Designing a minibinder for a bacterial Aha1-like domain

The target is a bacterial protein with a domain resembling the C-terminal domain of the activator of Hsp90 ATPase.

Target sequence: MSSTSDDSFQSTEGVIRWKLHFSSSPEKVYSALSTDDGRRGYWAESADETNGKIHYVFLNDIEDTGEILERTPNKTFSVMYFGWKTTFNLSSDGNIGTDLEMVAEGIPDADKMEITAGWVSWLMAMKASVDFGVDLRNHDAKRSWFDGYADN

Starting binder, 78 residues in three helices: GNFVKVLFRSLIREVDGENNPEVMALLAQIDVAKQEVQDALDVEAADPTEENEEEADKKQKEVNKLYRQLLKLLKALQ

A model of the two together, with the target as the first chain:
Amino acid sequence: MSSTSDDSFQSTEGVIRWKLHFSSSPEKVYSALSTDDGRRGYWAESADETNGKIHYVFLNDIEDTGEILERTPNKTFSVMYFGWKTTFNLSSDGNIGTDLEMVAEGIPDADKMEITAGWVSWLMAMKASVDFGVDLRNHDAKRSWFDGYADN
Amino acid sequence: GNFVKVLFRSLIREVDGENNPEVMALLAQIDVAKQEVQDALDVEAADPTEENEEEADKKQKEVNKLYRQLLKLLKALQ
């Protein structure tokens, strides 16, 4: 018999889970996930959808593609991203803002620390883009994640 | 951002890249190219001219090219 009250940091095997609050409406937050223009503000250099797949162009011209797994307007957006099933759930904060929950599944134990930190960077860039219209990223190929920069 | 680096690490692990001579050769070339970028950045920091910035950019483009080659190789090995 196990307790469900364990508050250990990121303790679920193969899973990364984060929450984030936005002062922006669920519609605005959802648009930032679900549209080409929205995603370009924080997710990648570009992240354009064609036929239910998002084509990512990253710094240093690295590219990858991932399928959209679910879209329920203003509620849920789910993608296969680097082999991790990644689900964003949105709810009203009871006022004009939004609570977002991100759940990424299929996380290899060997990479979990680095992926957990990467999601924090990603989420902060998203909040800056959505709530404040600010791009936090340096966009400099010489200051990339391979060089230890957190802001790319 | 960190996810591209994780992608490469995950793919190398998946294809047992540490025992693949082509993968190891590309990684060695990347290490050399990255050192050349750092050397060019050090020159630019000491003497910040447009020419020195362009040289650092040129060296970075070579690193980018090698990573693209590595990704292509890793995906072919999957």
């Amino acid at each position: 018999m196990s307790s469900t009250s364990d508050d250990s940091f990121q303790s679920t095997e193969g899973v990364i889970r984060w929450k984030l609050h936005f002062s922006s409406s669920p519609e605005k937050v959802y648009s930032a996930l679900s549209t080409d223009d929205g995603r370009r503000g924080y997710w990648a250099e570009s992240a354009d959808e064609t036929n239910g797949k998002i084509h990512y162009v990253f710094l240093n011209d690295i590219e990858d593609t991932g399928e959209i797994l679910e879209r329920t307007p203003n509620k849920t957006f789910s993608v296969m991203y680097f082999g991790w099933k990644t689900t964003f759930n949105l709810s009203s904060d009871g006022n004009i803002g939004t609570d977002l929950e991100m759940v990424a599944e299929g996380i290899p134990d060997a990479d979990k620390m680095e992926i957990t930190a990467g999601w924090v960077s990603w989420l902060m860039a998203m909040k800056a883009s959505v709530d404040f219209g600010v791009d936090l990223r340096n966009h400099d190929a010489k200051r990339s994640w391979f060089d230890g920069y957190a802001d790319n | 951002g960190n996810f591209v680096k994780v992608l490469f690490r995950s793919l190398i692990r998946e294809v047992d890249g540490e025992n693949n001579p082509e993968v190891m050769a590309l990684l060695a070339q990347i290490d050399v190219a990255k050192q050349e970028v750092q050397d060019a950045l050090d020159v630019e920091a000491a003497d910040p001219t447009e020419e020195n910035e362009e040289e650092a950019d040129k060296k970075q483009k070579e690193v980018n090219k090698l990573y693209r080659q590595l990704l292509k190789l890793l995906k072919a090995l999957q």

The target's site combines a helix running through Asp111, Glu114 and Ile115, strands bearing Phe58, Ile62 and Asp64, and loops carrying Phe82, Lys142, Trp145 and Phe146. All structures here are models, and the effects on binding are computed estimates that no experiment has tested. Each candidate edits the parent, meaning the best binder so far, and is compared with it.

Problem: How does Y67M, in the binder's third helix, fare?

Solution: The predicted effect is neutral, so the parent stays. Methionine rests against the target's Phe146 as tyrosine does, which suggests that this contact needs no aromatic ring from the binder.

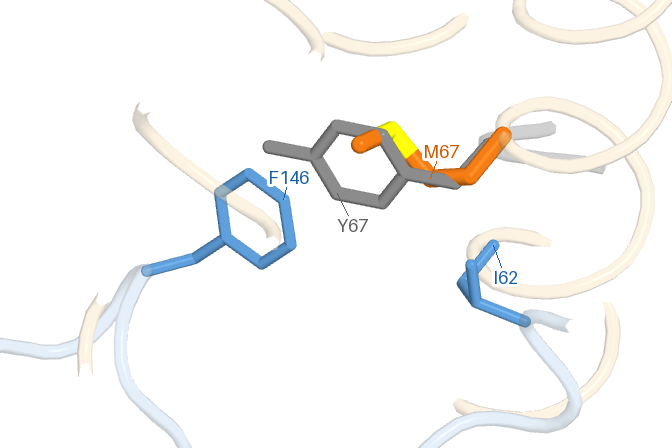
Y67M beside the target's Ile62 and Phe146, with the old side chain gray, the new one orange and target residues blue. These views use one predicted model apiece and draw its polar contacts as dashes; some don't hold up in repeat predictions, and the text doesn't count them.

Problem: What follows from R13Y+Y67E, in the first and third helices?

Solution: The pair is strongly disfavored by the calculation and is dropped. The binder's Arg13 forms a salt bridge with the target's Asp111, and its Tyr67 lies against the target's Phe146; the candidate has no reliable placement. Losing the bridge or bringing a carboxylate to an acidic, aromatic surface could each be responsible.

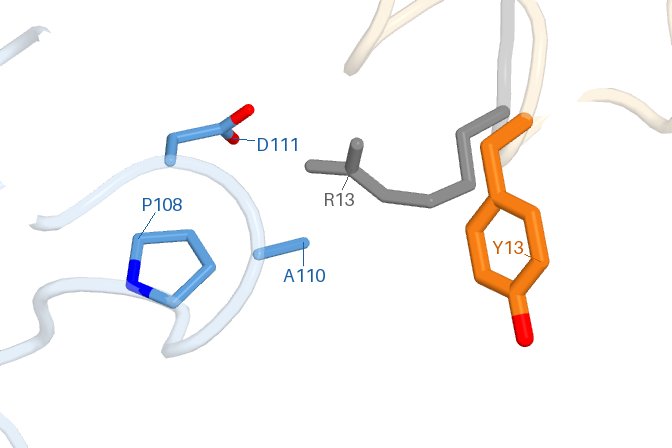
R13Y, laid onto the parent's pose, near the target's Pro108, Ala110 and Asp111.

Problem: What does M24Q do in the second helix?

Solution: The calculation shows little change, and the parent stands. Neither side chain makes lasting contact with the target, so the added polarity probably goes unnoticed at the interface.

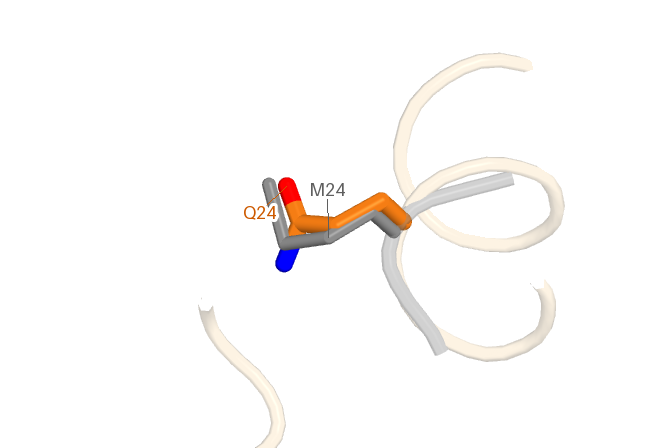
M24Q, with no target residue near enough to draw.

Problem: How does K34Y, also in the second helix, compare?

Solution: The predicted effect is strongly negative, and the edit is discarded. Lysine pairs with the target's Asp147, whereas uncharged tyrosine only grazes that residue and Phe146. The binder's Leu41 also leaves the target's Lys142, although its Asn2 gains a backbone hydrogen bond with the target's Asn152. The ring apparently offers too little in exchange for the charge.

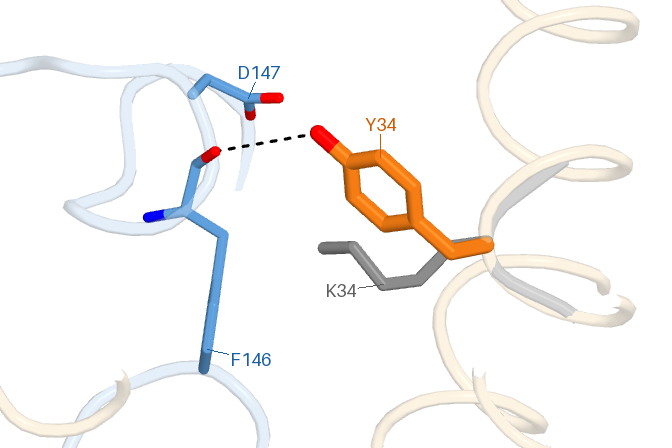
K34Y near the target's Phe146 and Asp147, with the old binder laid onto the new pose.

Problem: What comes of F3R+Q60L, in the opening loop and third helix?

Solution: The calculation heavily disfavors the combination, which is set aside. The binder's Phe3 sits among the target's Tyr81, Phe82, Trp84, Ile115, Gly118 and Trp119. Its Gln60 hydrogen-bonds to the backbone of the target's Ala141 and touches Lys142. The candidate cannot be positioned with confidence. Burying a charge in a largely nonpolar pocket may be costly, but so may removing the hydrogen bond.

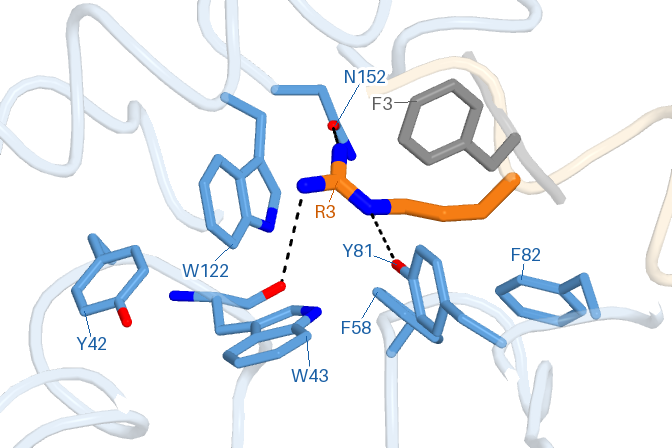
F3R among the target's Tyr42, Trp43, Phe58, Tyr81, Phe82, Trp122 and Asn152.

Problem: What happens with Y67R?

Solution: The predicted effect is positive, and this candidate becomes the parent. Arginine keeps tyrosine's contact with the target's Phe146, so the contacts alone do not explain the gain. Its positive charge may suit the aromatic ring or the acidic surroundings, an advantage that neutral methionine would lack.

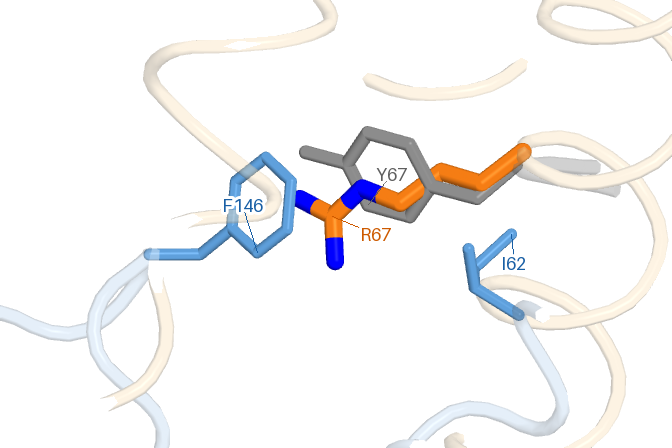
Y67R beside the target's Ile62 and Phe146.

Problem: How does the new parent respond to F3L?

Solution: The calculation has no clear preference, so Phe3 stays in the binder. Leucine loses touch with the target's Tyr81 but still meets Phe82, Trp84, Ile115, Gly118 and Trp119. A smaller nonpolar side chain seems adequate for this pocket.

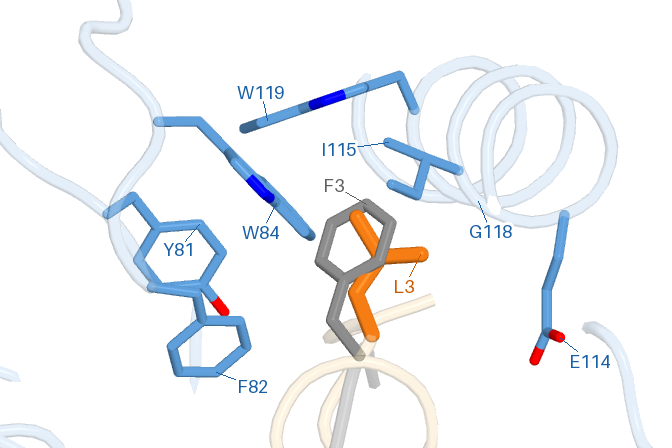
F3L among the target's Tyr81, Phe82, Trp84, Glu114, Ile115, Gly118 and Trp119.

Problem: What is the effect of K5F in the first helix?

Solution: It is strongly disfavored by the calculation and goes no further. Lysine lies against the target's Trp145 and Phe146, while phenylalanine reaches only Phe146. A flexible chain with a positive tip may fit these rings, and the nearby target Glu114, better than a rigid ring does.

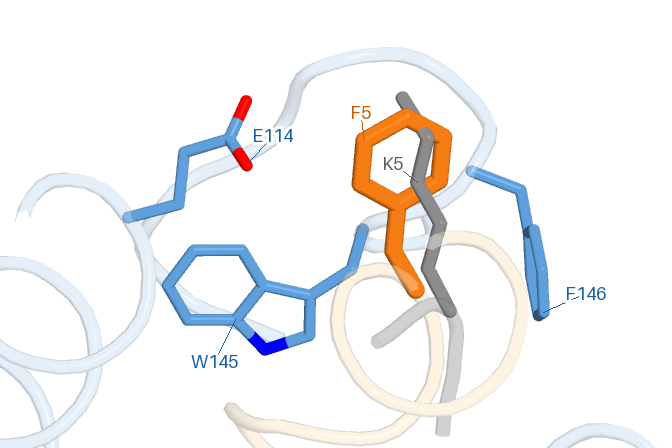
K5F near the target's Glu114, Trp145 and Phe146.

Problem: Where does F3T+F8L, in the opening loop and first helix, leave the design?

Solution: The predicted effect is about nil, and neither edit is kept. Threonine gives up phenylalanine's contacts with the target's Trp84 and helix, instead meeting Phe58, Tyr81 and Phe82 and hydrogen-bonding to Tyr81. Leucine loses the target's Ile62 and only brushes Phe146. Meanwhile the binder's Asn2 and Lys5 form a hydrogen bond and a salt bridge, respectively, with the target's Glu114, and its Arg68 reaches the target's Ile62. These gains may offset the lost packing.

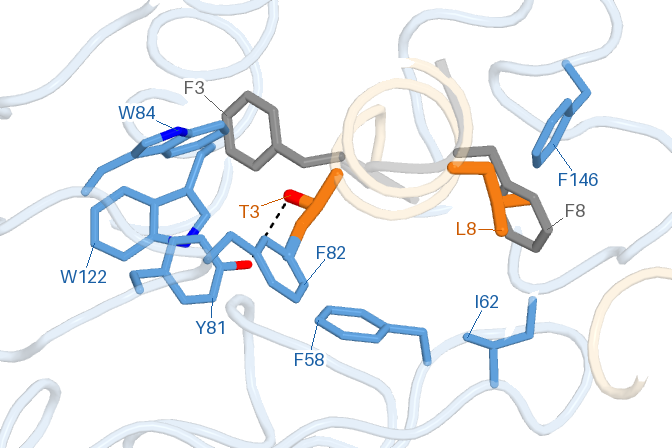
F3T+F8L with the target's Phe58, Ile62, Tyr81, Phe82, Trp84, Trp122 and Phe146.

Problem: What does V32T do in the second helix?

Solution: The prediction hardly moves, and the parent is retained. Valine and threonine are similar in shape, and neither engages the target consistently.

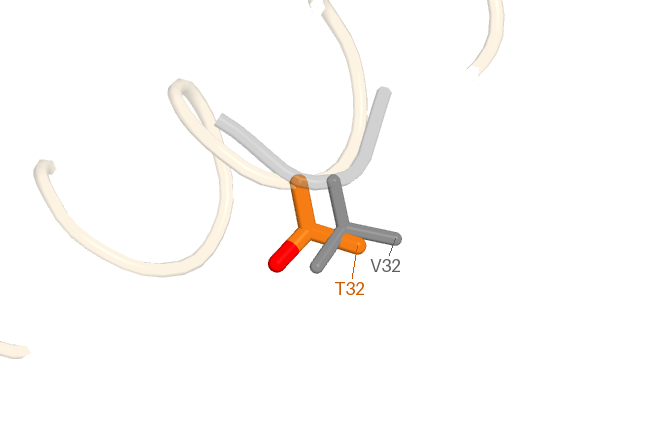
V32T, with no target residue within drawing range.

Problem: How does L7W fare in the first helix?

Solution: The calculation favors it, and it is carried forward. Leucine touches only the target's Phe82, while tryptophan extends to Asp64 as well. The binder's Phe3 also gains contact with the target's Trp122. The broad indole ring plausibly covers surface that leucine leaves open.

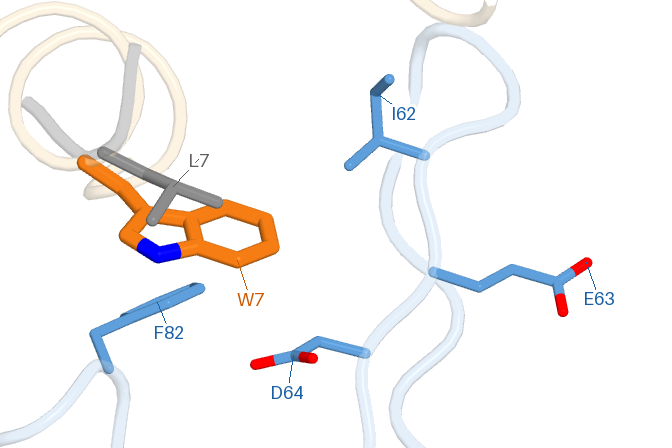
L7W beside the target's Ile62, Glu63, Asp64 and Phe82.

Problem: What results from F3N+N64S, in the opening loop and third helix?

Solution: The predicted effect is positive, and both edits enter the parent. The binder's Asn3 touches less of the pocket than phenylalanine, but keeps the target's Trp84, Ile115 and Gly118 and hydrogen-bonds to the Ile115 backbone. The binder's Ser64 retains asparagine's contact with the target's Asn60 and adds a hydrogen bond to it. The binder's Gly1 now hydrogen-bonds to the target's Gly118 and Ser121, and its Asn2 meets the target's Phe58. Well-placed polar groups may outweigh the lost bulk, though neither edit can be credited alone.

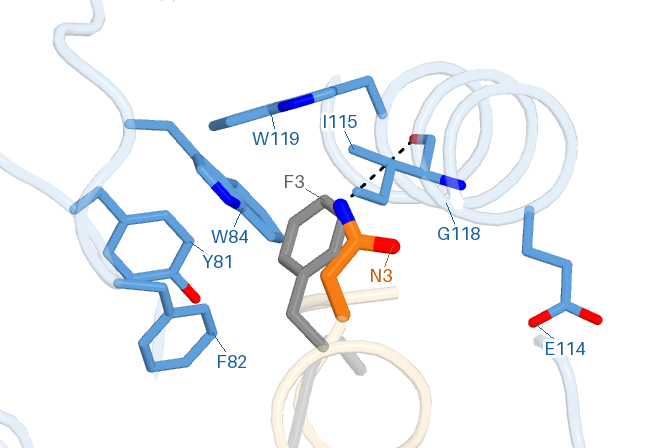
F3N among the target's Tyr81, Phe82, Trp84, Glu114, Ile115, Gly118 and Trp119.

Problem: How does W7I+R13E, both in the first helix, compare?

Solution: The predicted effect is sharply negative, so the parent stays. No dependable arrangement emerges for the complex. Isoleucine removes the ring that covers the target's Asp64 and Phe82. Glutamate replaces an arginine that touches the target's Ala110 and pairs with Asp111, possibly turning attraction into repulsion. Their separate costs are unknown.

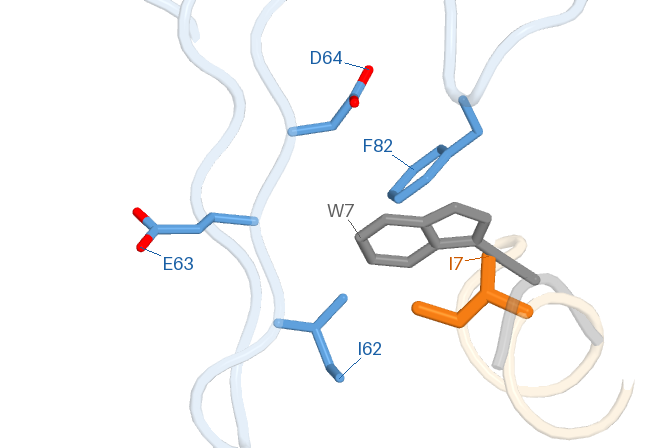
W7I near the target's Ile62, Glu63, Asp64 and Phe82.

Problem: What about V6R+A56K, in the first and third helices?

Solution: This pair is strongly disfavored by the calculation and is not kept. The binder's Val6 nestles against the target's Asp111, Glu114 and Ile115, and its Ala56 just skims the target's Lys142. The candidate's position on the target is uncertain. Arginine may be too large despite the neighboring acids, or the new lysine may repel Lys142.

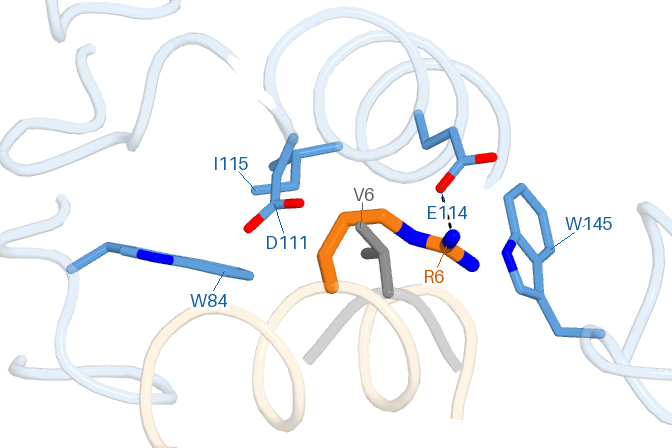
V6R near the target's Trp84, Asp111, Glu114, Ile115 and Trp145.

Problem: What is the effect of W7Y?

Solution: The calculation disfavors it, so tryptophan remains. Tyrosine keeps the target's Phe82 and trades packing against Asp64 for a hydrogen bond. The binder's Asn3 and Arg68 gain contact with the target's Phe82 and Ile62, respectively, but its Gly1 loses its hydrogen bonds and its Asn2 leaves the target's Phe58. As in the comparison with leucine, the larger ring seems to seat this end of the binder better.

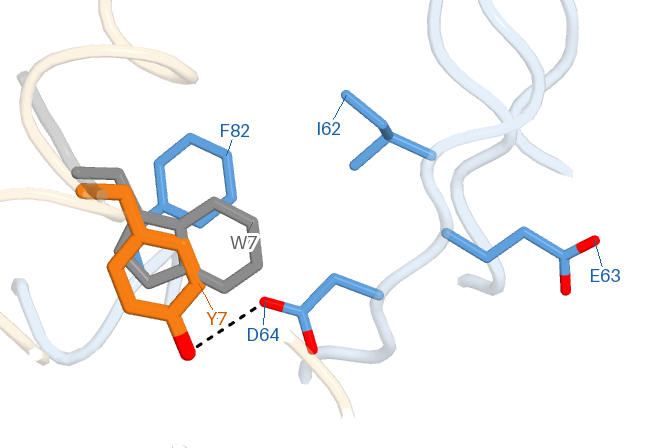
W7Y beside the target's Ile62, Glu63, Asp64 and Phe82.

Problem: How does R67N+K75R fare in the third helix?

Solution: The predicted effect is strongly negative, and the edits are dropped. Asparagine loses arginine's contact with the target's Phe146. The binder's Arg75 preserves lysine's salt bridge to the target's Asp64 and adds a hydrogen bond to the Glu63 backbone, while the binder's Arg68 loses its bond to the target's Asn60 backbone. The short asparagine is the likelier cause, although it is not tested alone.

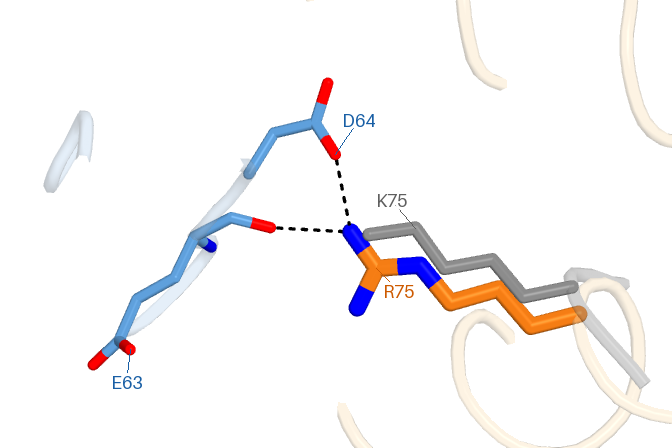
K75R beside the target's Glu63 and Asp64.

The best design carries F3N+L7W+N64S+Y67R. The calculation favors it over the start by a wide margin and models its interface with confidence.

Final sequence: GNNVKVWFRSLIREVDGENNPEVMALLAQIDVAKQEVQDALDVEAADPTEENEEEADKKQKEVSKLRRQLLKLLKALQ

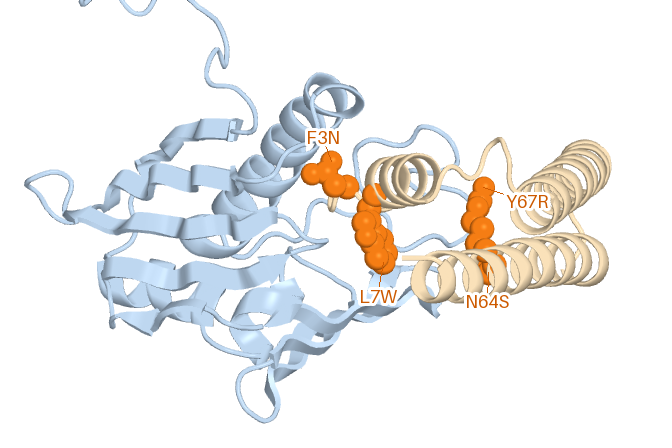
The final complex, with the target pale blue, the binder pale orange and side chains that differ from the start as orange spheres.

The predictions favor a binder whose first helix presents compact Val4 and Val6, Phe8 and a broad Trp7 to the target's nonpolar patches, with Lys5 across the target's Trp145 and Phe146. Binder position 67 does best with long, positive arginine against that same Phe146. Position 3 accepts several uncharged side chains, and asparagine there is favored together with Ser64, both forming hydrogen bonds. Around this core, the binder's Arg9, Arg13 and Lys75 pair with the target's Glu114, Asp111 and Asp64, while its Asp57 and Gln60 hold the target's loop at Ala141 and Lys142.

The predictions argue against phenylalanine at binder position 5, tyrosine at 34, and shrinking Trp7. With less certainty, because the evidence comes from paired edits, they also discourage arginine at 3 or 6, removing the positive charge at 13, and glutamate or asparagine at 67.